The target is the divalent cation tolerance protein CutA from Shewanella: MQPQYLVVSTSCPDDVHANRIAHALVAARIAACVHISAPIRSVYAWEGKICEEQEISLHIKCLQTRYAELEQLVLKLHPYQVPEIIAVPVTHGLPAYLDWIKDNTQP

The starting design is an 87-residue minibinder: GYYEYFSDEDLEDLYYEFADMVEEDGLDLSEEEIEEAYREAMERAAESLAASTSRRSREERLEIAESYFIAYLFLYERGGSLSRFFR

Here is the predicted structure of the unmutated complex.
């Protein structure tokens, strides 16, 4: 059985891309809310080396049924060739808040 | 309306930006359809700006407008209705 609500995460190299993605998702009513982080440190392995970069994290609240559209819009706007786009199910939530997510993402 | 949030010069620049986005996406819209879609997107951006409790700089207002351009073209390309644009 699939979850009804998701928190989807992506990370951007700067505020410009983070803002563009967040506002477009909300304007399209694909996401109800996007949290945009302060700068974070990302540590990762690439080409045999440990890299560290500063990034901006986005946490996106949406219905599971909107995930495919969310993924496509993020891919259109994201500056990376293979961006981080991962989702976790919302297993528990305040009913009124979950209703708010649904109400604000009706096309 | 949206004229309250943007200078005449910014509105002209935004219009040409929107028209360029339509061409880049390969959409077959007449000039009249582009003008109407632009107005609808700008009206929605203005509604967002009017509802905000935060003051926004000129650059932030331009970004909001551009976000609505992106959203409307994205929905159009996926078969979404731009009903006010085409009725």
């Amino acid at each position: 059985m699939q979850p009804q609500y998701l928190v989807v995460s992506t990370s951007c190299p700067d505020d410009v891309h983070a803002n563009r993605i967040a506002h477009a998702l909300v304007a399209a009513r694909i996401a109800a809310c996007v949290h945009i982080s302060a700068p974070i440190r990302s540590v990762y392995a690439w080409e045999g080396k440990i890299c560290e970069e500063q990034e901006i994290s986005l946490h996106i609240k949406c219905l599971q049924t909107r995930y495919a559209e969310l993924e496509q819009l993020v891919l259109k706007l994201h500056p990376y060739q293979v961006p981080e786009i991962i989702a976790v199910p919302v297993t528990h939530g305040l009913p009124a808040y979950l209703d708010w997510i649904k109400d604000n993402t009706q096309p | 309306g949206y004229y309250e949030y943007f200078s005449d010069e910014d509105l002209e620049d935004l219009y040409y930006e929107f028209a360029d986005m339509v061409e880049e996406d390969g959409l077959d819209l007449s000039e009249e359809e582009i003008e109407e879609a632009y107005r609808e997107a700008m009206e929605r951006a203005a509604e967002s700006l009017a509802a905000s409790t935060s003051r926004r700089s000129r650059e932030e207002r331009l970004e909001i407008a551009e976000s609505y351009f992106i959203a409307y073209l994205f929905l159009y390309e996926r078969g979404g209705s731009l009903s006010r644009f085409f009725r």

The site on CutA is mostly helical. One stretch runs from Asp15 through Arg20 and His23 to a patch of alanines, Ala24, Ala27 and Ala28, followed by loop residues Arg29 and Ile30. Another carries Glu69, Leu73, Lys76 and Leu77. The binder lays its third helix on this surface, using Ile64, Ser67, Tyr68, Ile70, Ala71, Phe74 and Leu75, while Asp25 in its first helix forms a salt bridge with target Lys76.

Structures and outcomes alike are computed rather than measured, with binding judged by how a structure prediction model rates each interface. Each step mutates the running best, initially the starting design, and is compared with it.

What does Tyr68→Met, in the binder's third helix, do to predicted binding?

It reduces it. The tyrosine rests against target Ala27, and with methionine the binder has no reliable placement. A flexible chain may be a poor substitute for a flat ring here. Tyr68 stays.

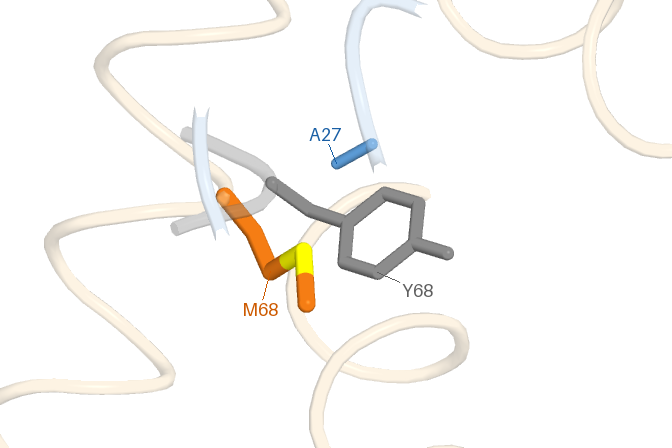
Tyr68→Met beside target Ala27, with the old side chain in gray, the new one in orange and the target's residues in blue. Dashes in these pictures mark polar contacts in a single prediction; only those that persist from model to model count as bonds in the text.

How does Ser83→Ala, in a loop near the binder's C-terminus, compare?

Predicted binding is essentially unchanged. Neither serine nor alanine keeps a steady hold on the target, so the hydroxyl appears to contribute little in this design. The mutation is not carried forward.

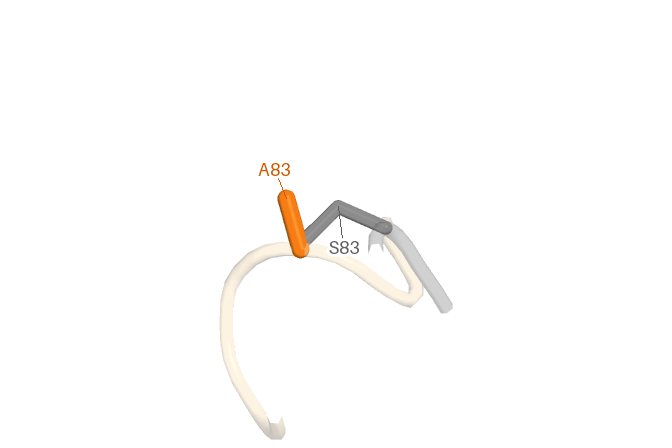
Ser83→Ala, with no target residue near enough to be drawn.

What happens with Ser67→His/Ala71→Met, both in the third helix?

The variant ranks far lower and is dropped. Binder Ser67 lies against target His23, and binder Ala71 against target Ala27 and Ala28. With both enlarged, no trustworthy bound arrangement emerges. Added bulk could hold the helices apart, although the step cannot show which mutation is responsible.

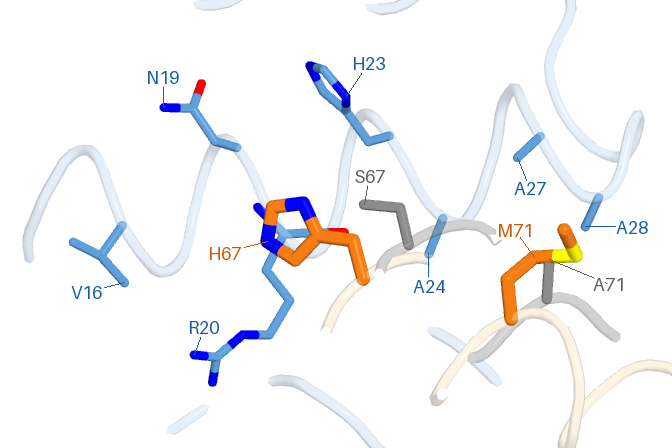
Ser67→His/Ala71→Met, with target residues including His23, Ala24, Ala27 and Ala28.

How does the design respond to Phe74→Leu, a turn farther along?

This mutation is computed to be highly unfavorable. The phenylalanine touches target Ile30, Glu69, Gln72 and Leu73, spanning both stretches of the site. Leucine is also hydrophobic, but its variant cannot be placed with confidence, which suggests that the ring's reach and shape matter. Phe74 is retained.

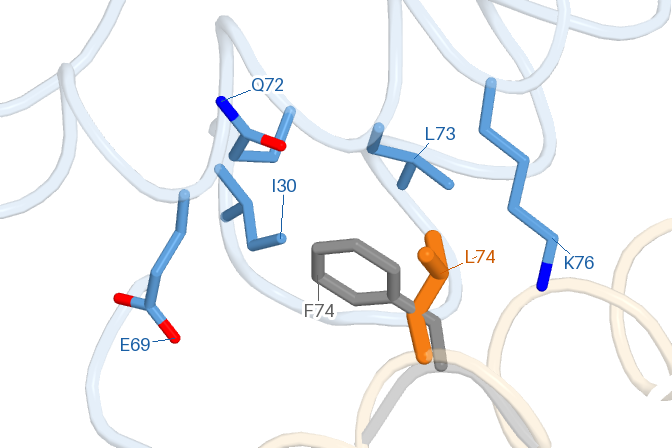
Phe74→Leu, laid onto the earlier design's pose, among target Ile30, Glu69, Gln72, Leu73 and Lys76.

Where does Ile70→Val/Phe74→Tyr rank?

It scores far below the running best and is discarded. Binder Ile70 nestles against target Arg20, Ala24 and Leu77. Valine shortens that side chain, while tyrosine adds a hydroxyl to the ring near target Ile30 and Leu73. Either lost packing or a buried polar group could be costly, but the variant's pose is too uncertain to tell.

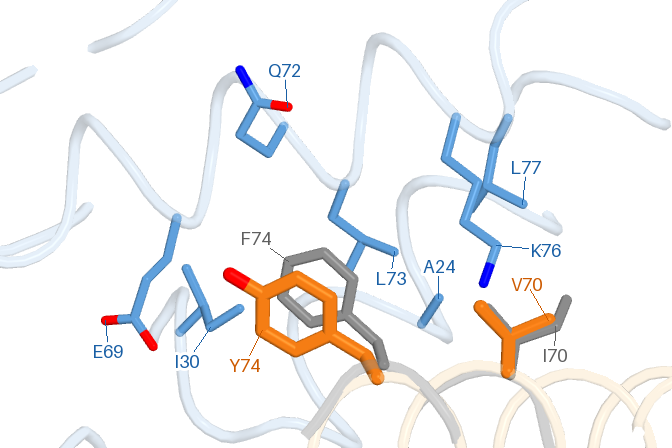
Ile70→Val/Phe74→Tyr, laid onto the earlier design's pose, with target residues including Ala24, Ile30, Leu73 and Leu77.

What is the effect of Glu63→Asp/Ile70→Leu?

Predicted binding is reduced, and neither mutation is kept. Binder Glu63 only grazes target Asn19, whereas binder Ile70 sits well inside the interface. Leucine's different branching is therefore a plausible cause, though the mutations come together and leave no dependable pose to inspect.

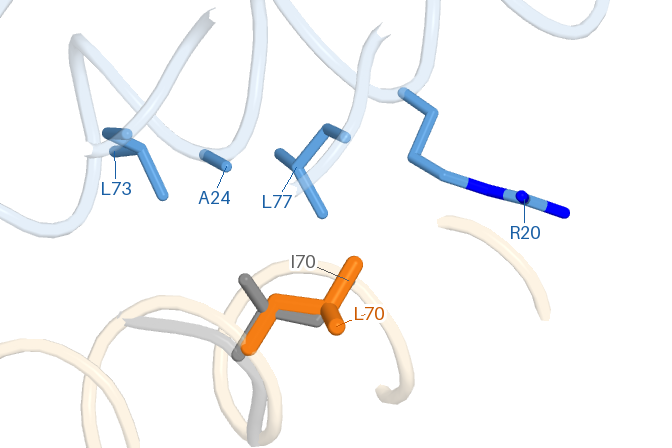
Ile70→Leu with target Arg20, Ala24, Leu73 and Leu77.

How does the neighboring pair Ser67→Thr/Tyr68→Leu fare?

The variant is expected to be a much weaker binder, so the starting design remains the running best. The original residues meet target His23 and Ala27, respectively, and where their replacements sit is unresolved. Threonine's extra methyl might crowd the interface, and leucine might cover it less well than a ring.

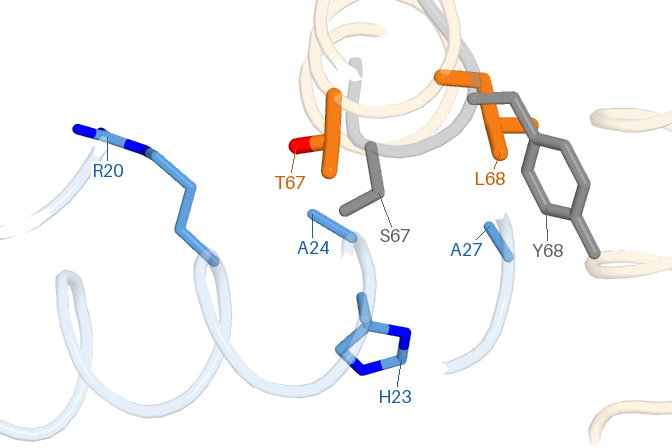
Ser67→Thr/Tyr68→Leu facing target Arg20, His23, Ala24 and Ala27.

What comes of Glu63→Ala/Ser67→Gly?

Predicted binding is greatly improved. Where the glutamate only brushes target Asn19, the alanine settles against target Val16 and Arg20. The glycine trades serine's packing on target His23 for light contact with target Arg20, His23 and Ala24. Nearby, binder Ile64 gains target Asn19 and binder Glu66 packs against target Arg20, although binder Phe74 loses target Gln72 and binder Glu60 approaches the like charge of target Asp15.

Smaller side chains probably let the helices lie closer, which could repay glycine's usual cost to helix stability. Neither mutation can be credited alone, and both enter the new running best.

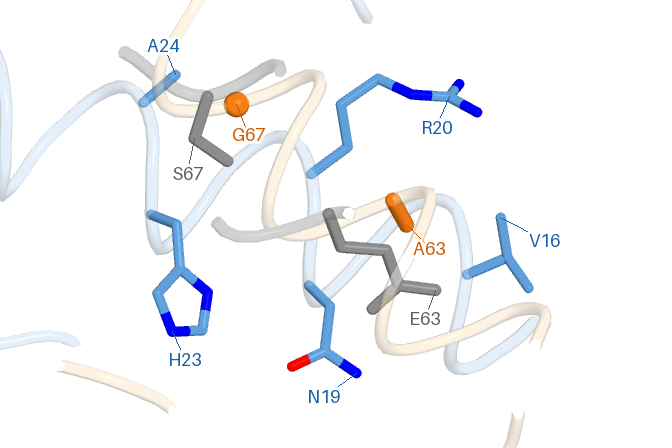
Glu63→Ala/Ser67→Gly opposite target Val16, Asn19, Arg20, His23 and Ala24.

On this background, what does Glu60→Asp/Ala71→Met do?

It ranks far lower and is set aside. Binder Asp60 leaves target Asp15 and only skims target Val16 and Asn19. Binder Ala71 fits against target Ala24, Ala27 and Ala28, and methionine loses the first of these. Binder Ile64, Glu66 and Tyr68 also lose their packing on target Asn19, Arg20 and His23, respectively. New contacts, including a hydrogen bond from binder Arg56 to target His23, evidently do not compensate. Methionine may act as a wedge, but its effect is not isolated.

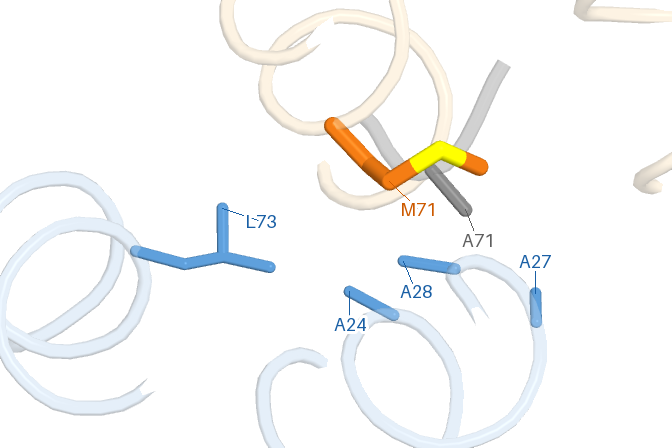
Ala71→Met with target Ala24, Ala27, Ala28 and Leu73.

How does Glu66→Phe, also in the third helix, score?

It scores far below the running best. The glutamate both packs against target Arg20 and forms a salt bridge with it. Phenylalanine keeps only the packing, and binder Ala63 loses contact with that arginine. A bulky nonpolar ring may fit poorly beside this charged residue, though the step does not separate size from charge. Glu66 stays.

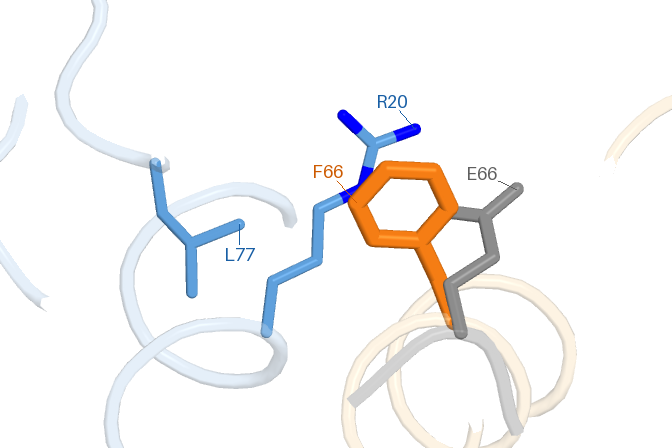
Glu66→Phe near target Arg20 and Leu77.

What does exchanging one aromatic for another, Tyr68→Trp, produce?

The result is expected to be a weaker binder and is not kept. In the running best, the tyrosine touches both His23 and Ala27 of the target. Tryptophan holds only Ala27, and binder Ile64 loses target Asn19. Aromatic character alone seems insufficient.

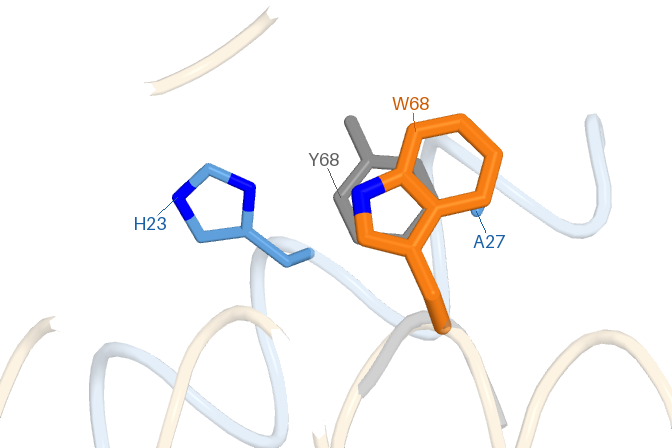
Tyr68→Trp beside target His23 and Ala27.

What about Tyr68→Leu on its own?

It ranks lower, so tyrosine remains. Leucine keeps target Ala27 but misses target His23. Binder Ile64 again loses target Asn19, and binder Ile70 loses target Ala24 and Leu73, while binder Phe74 regains target Gln72. Taken with methionine and tryptophan, this suggests that tyrosine's particular shape helps seat the helix.

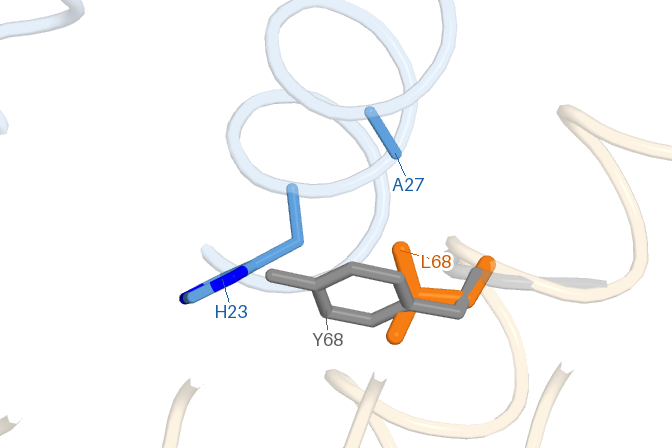
Tyr68→Leu beside target His23 and Ala27.

What follows from Glu40→Leu/Thr53→Ser, in the binder's second helix and a loop?

Predicted binding stays about the same. Neither position makes lasting contact with the target before or after, which is consistent with a neutral result. The running best is left as it is.

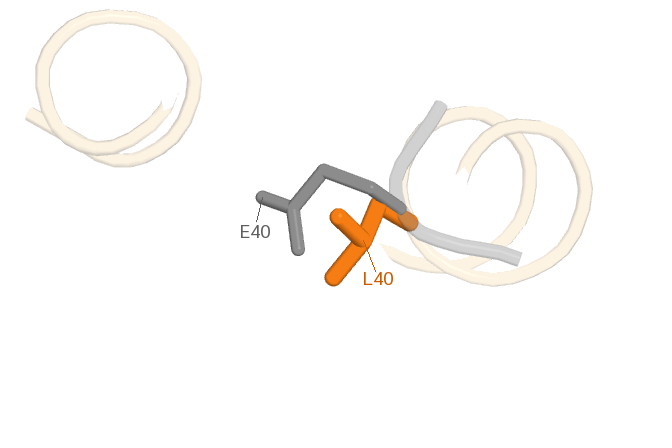
Glu40→Leu, with no target residue within drawing distance.

How does Ala71→Phe/Arg84→Phe compare?

The pair is computed to be strongly unfavorable and is discarded. Binder Ala71 faces the target's alanine patch, and Arg84, in the binder's terminal loop, leans on target Pro107. The variant has no convincing pose. Crowding at position 71 would fit all the steps that enlarge it, but each includes a second mutation.

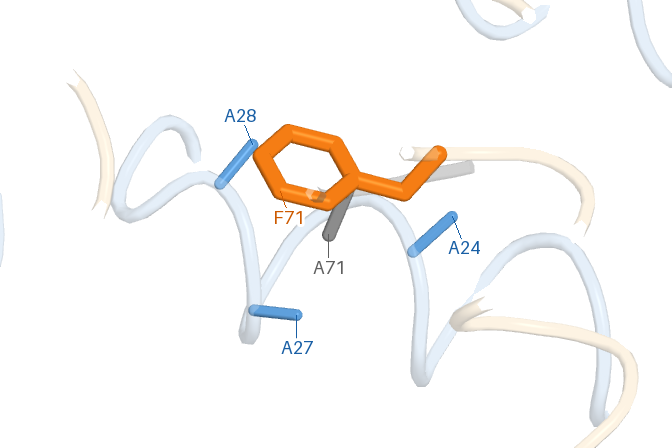
Ala71→Phe against target Ala24, Ala27 and Ala28.

What does Gly80→Arg do in the loop after the third helix?

It improves predicted binding and joins the running best. The glycine has no stable target contact, whereas arginine packs against target Pro107. Binder Ser81 also gains a backbone hydrogen bond to target Arg29, and binder Leu82 comes to rest on target Ala27. No salt bridge appears for the new arginine, so the benefit probably comes from its reach and from a better seated loop.

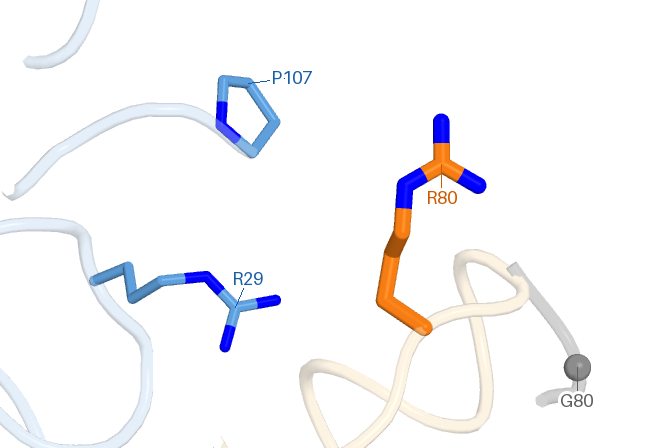
Gly80→Arg, with the old binder laid onto the new pose, near target Arg29 and Pro107.

How does Leu75→Arg, late in the third helix, fare?

It scores below the running best, and leucine stays. The leucine lies against target Ala28 and Arg29. Arginine still touches Ala28 and hydrogen bonds to its backbone, but brings a positive charge close to target Arg29. The contacts just gained by binder Ser81 and Leu82 disappear. Repulsion and a disturbed loop plausibly outweigh the added hydrogen bond.

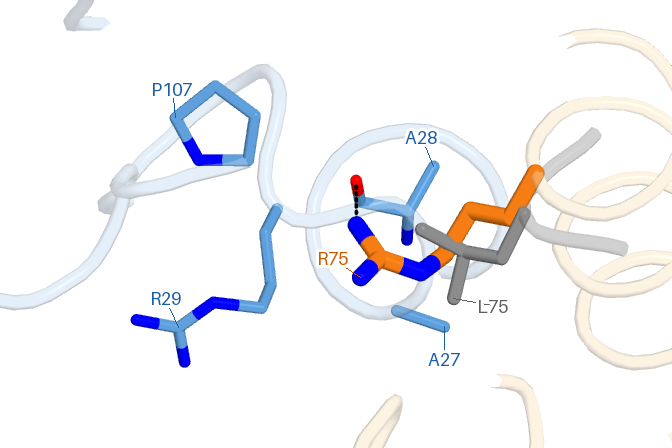
Leu75→Arg with target Ala27, Ala28, Arg29 and Pro107.

What is the outcome of Glu66→Asn?

Predicted binding is about unchanged, and the mutation is not adopted. Asparagine gives up the salt bridge with target Arg20 but continues to pack against it. The charge thus appears dispensable, and the earlier phenylalanine result more likely reflects bulk or nonpolar character.

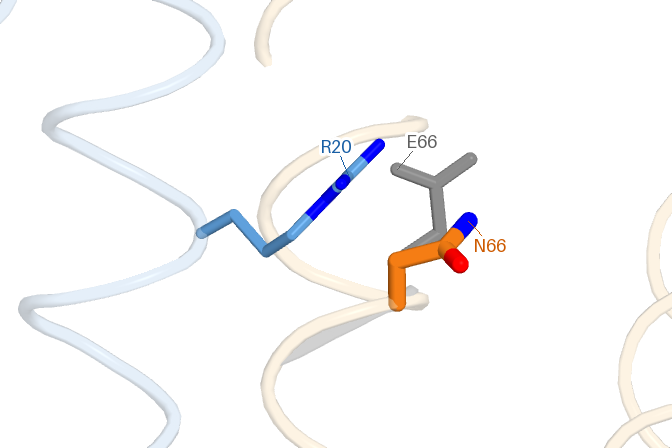
Glu66→Asn next to target Arg20.

And what of Glu66→Gly at the same position?

Predicted binding falls sharply, so Glu66 is retained. Glycine forms no salt bridge and hardly reaches target Arg20. Since asparagine manages without the bridge, the likelier causes are lost packing and a more flexible helix.

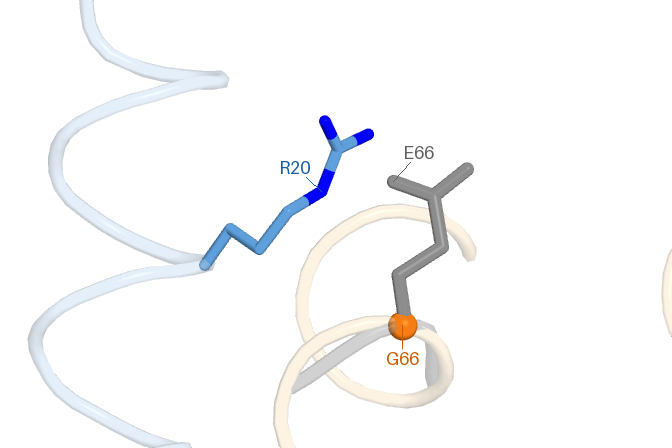
Glu66→Gly next to target Arg20.

Where does Glu59→Gln/Ile64→Tyr, early in the third helix, rank?

It ranks far lower and is not kept. Position 59 loses its faint touch on target Val16. Binder Ile64 contacts target Asn19 and His23, while tyrosine keeps only His23. The pose shifts: binder Ala63 and Glu66 lose their packing on target Val16 and Arg20, respectively, and binder Arg80 nears the like charge of target Arg66. The larger ring may displace the helix, though the glutamine's share is unknown.

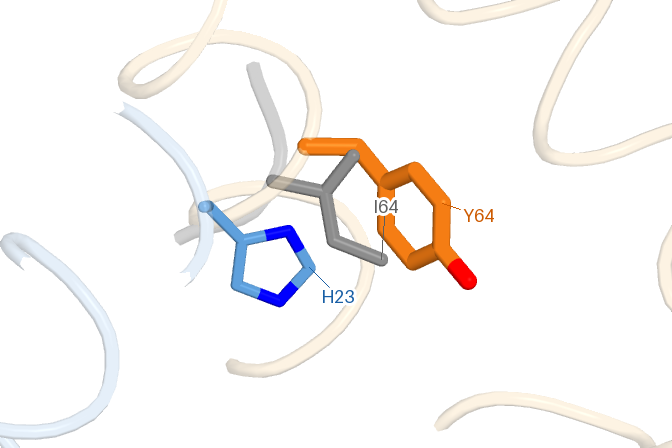
Ile64→Tyr, with the old binder laid onto the new pose, beside target His23.

The best design overall carries Glu63→Ala/Ser67→Gly/Gly80→Arg, has a confidently predicted interface and ranks far above the start: GYYEYFSDEDLEDLYYEFADMVEEDGLDLSEEEIEEAYREAMERAAESLAASTSRRSREERLAIAEGYFIAYLFLYERGRSLSRFFR

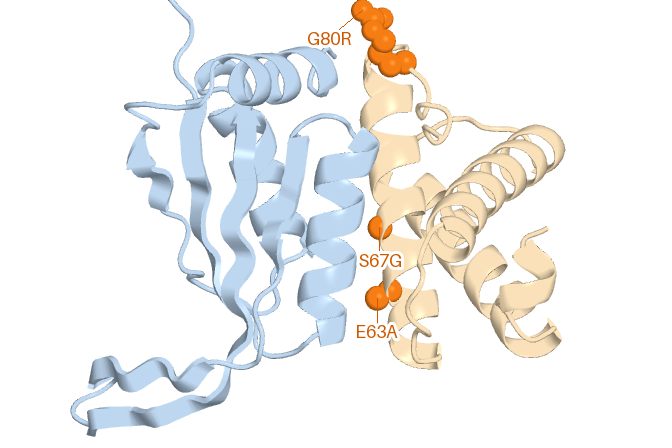
The whole final complex, with the target in pale blue, the binder in pale orange and the side chains that differ from the start as orange spheres.

Against this face of CutA, the predictions favor a helix with very small residues along its line of closest approach. On the binder, these are Ala63 against target Val16 and Arg20, Gly67 over target His23, and Ala71 on the target's alanine patch. The evidence for all three comes from paired mutations.

Around them, the predictions favor larger side chains of particular shapes. Binder Tyr68 spans target His23 and Ala27, binder Phe74 meets target Ala28, Ile30 and Glu69, and binder Leu75 offers an uncharged surface to target Arg29. Isoleucine appears preferred at binder positions 64 and 70, though neither is tested alone. Binder position 66 suits a medium polar residue, glutamate or asparagine, that packs against target Arg20.

At the edges, the favored design has Arg80 reaching target Pro107, with the following loop residues engaging target Ala27 and Arg29. Binder Asp25 and Arg78 form modelled salt bridges with target Lys76 and Glu69, whose value is untested. The predictions argue against adding bulk at the binder's small positions, replacing its Tyr68 or Phe74, putting glycine or phenylalanine at its position 66, and placing a positive charge at its position 75.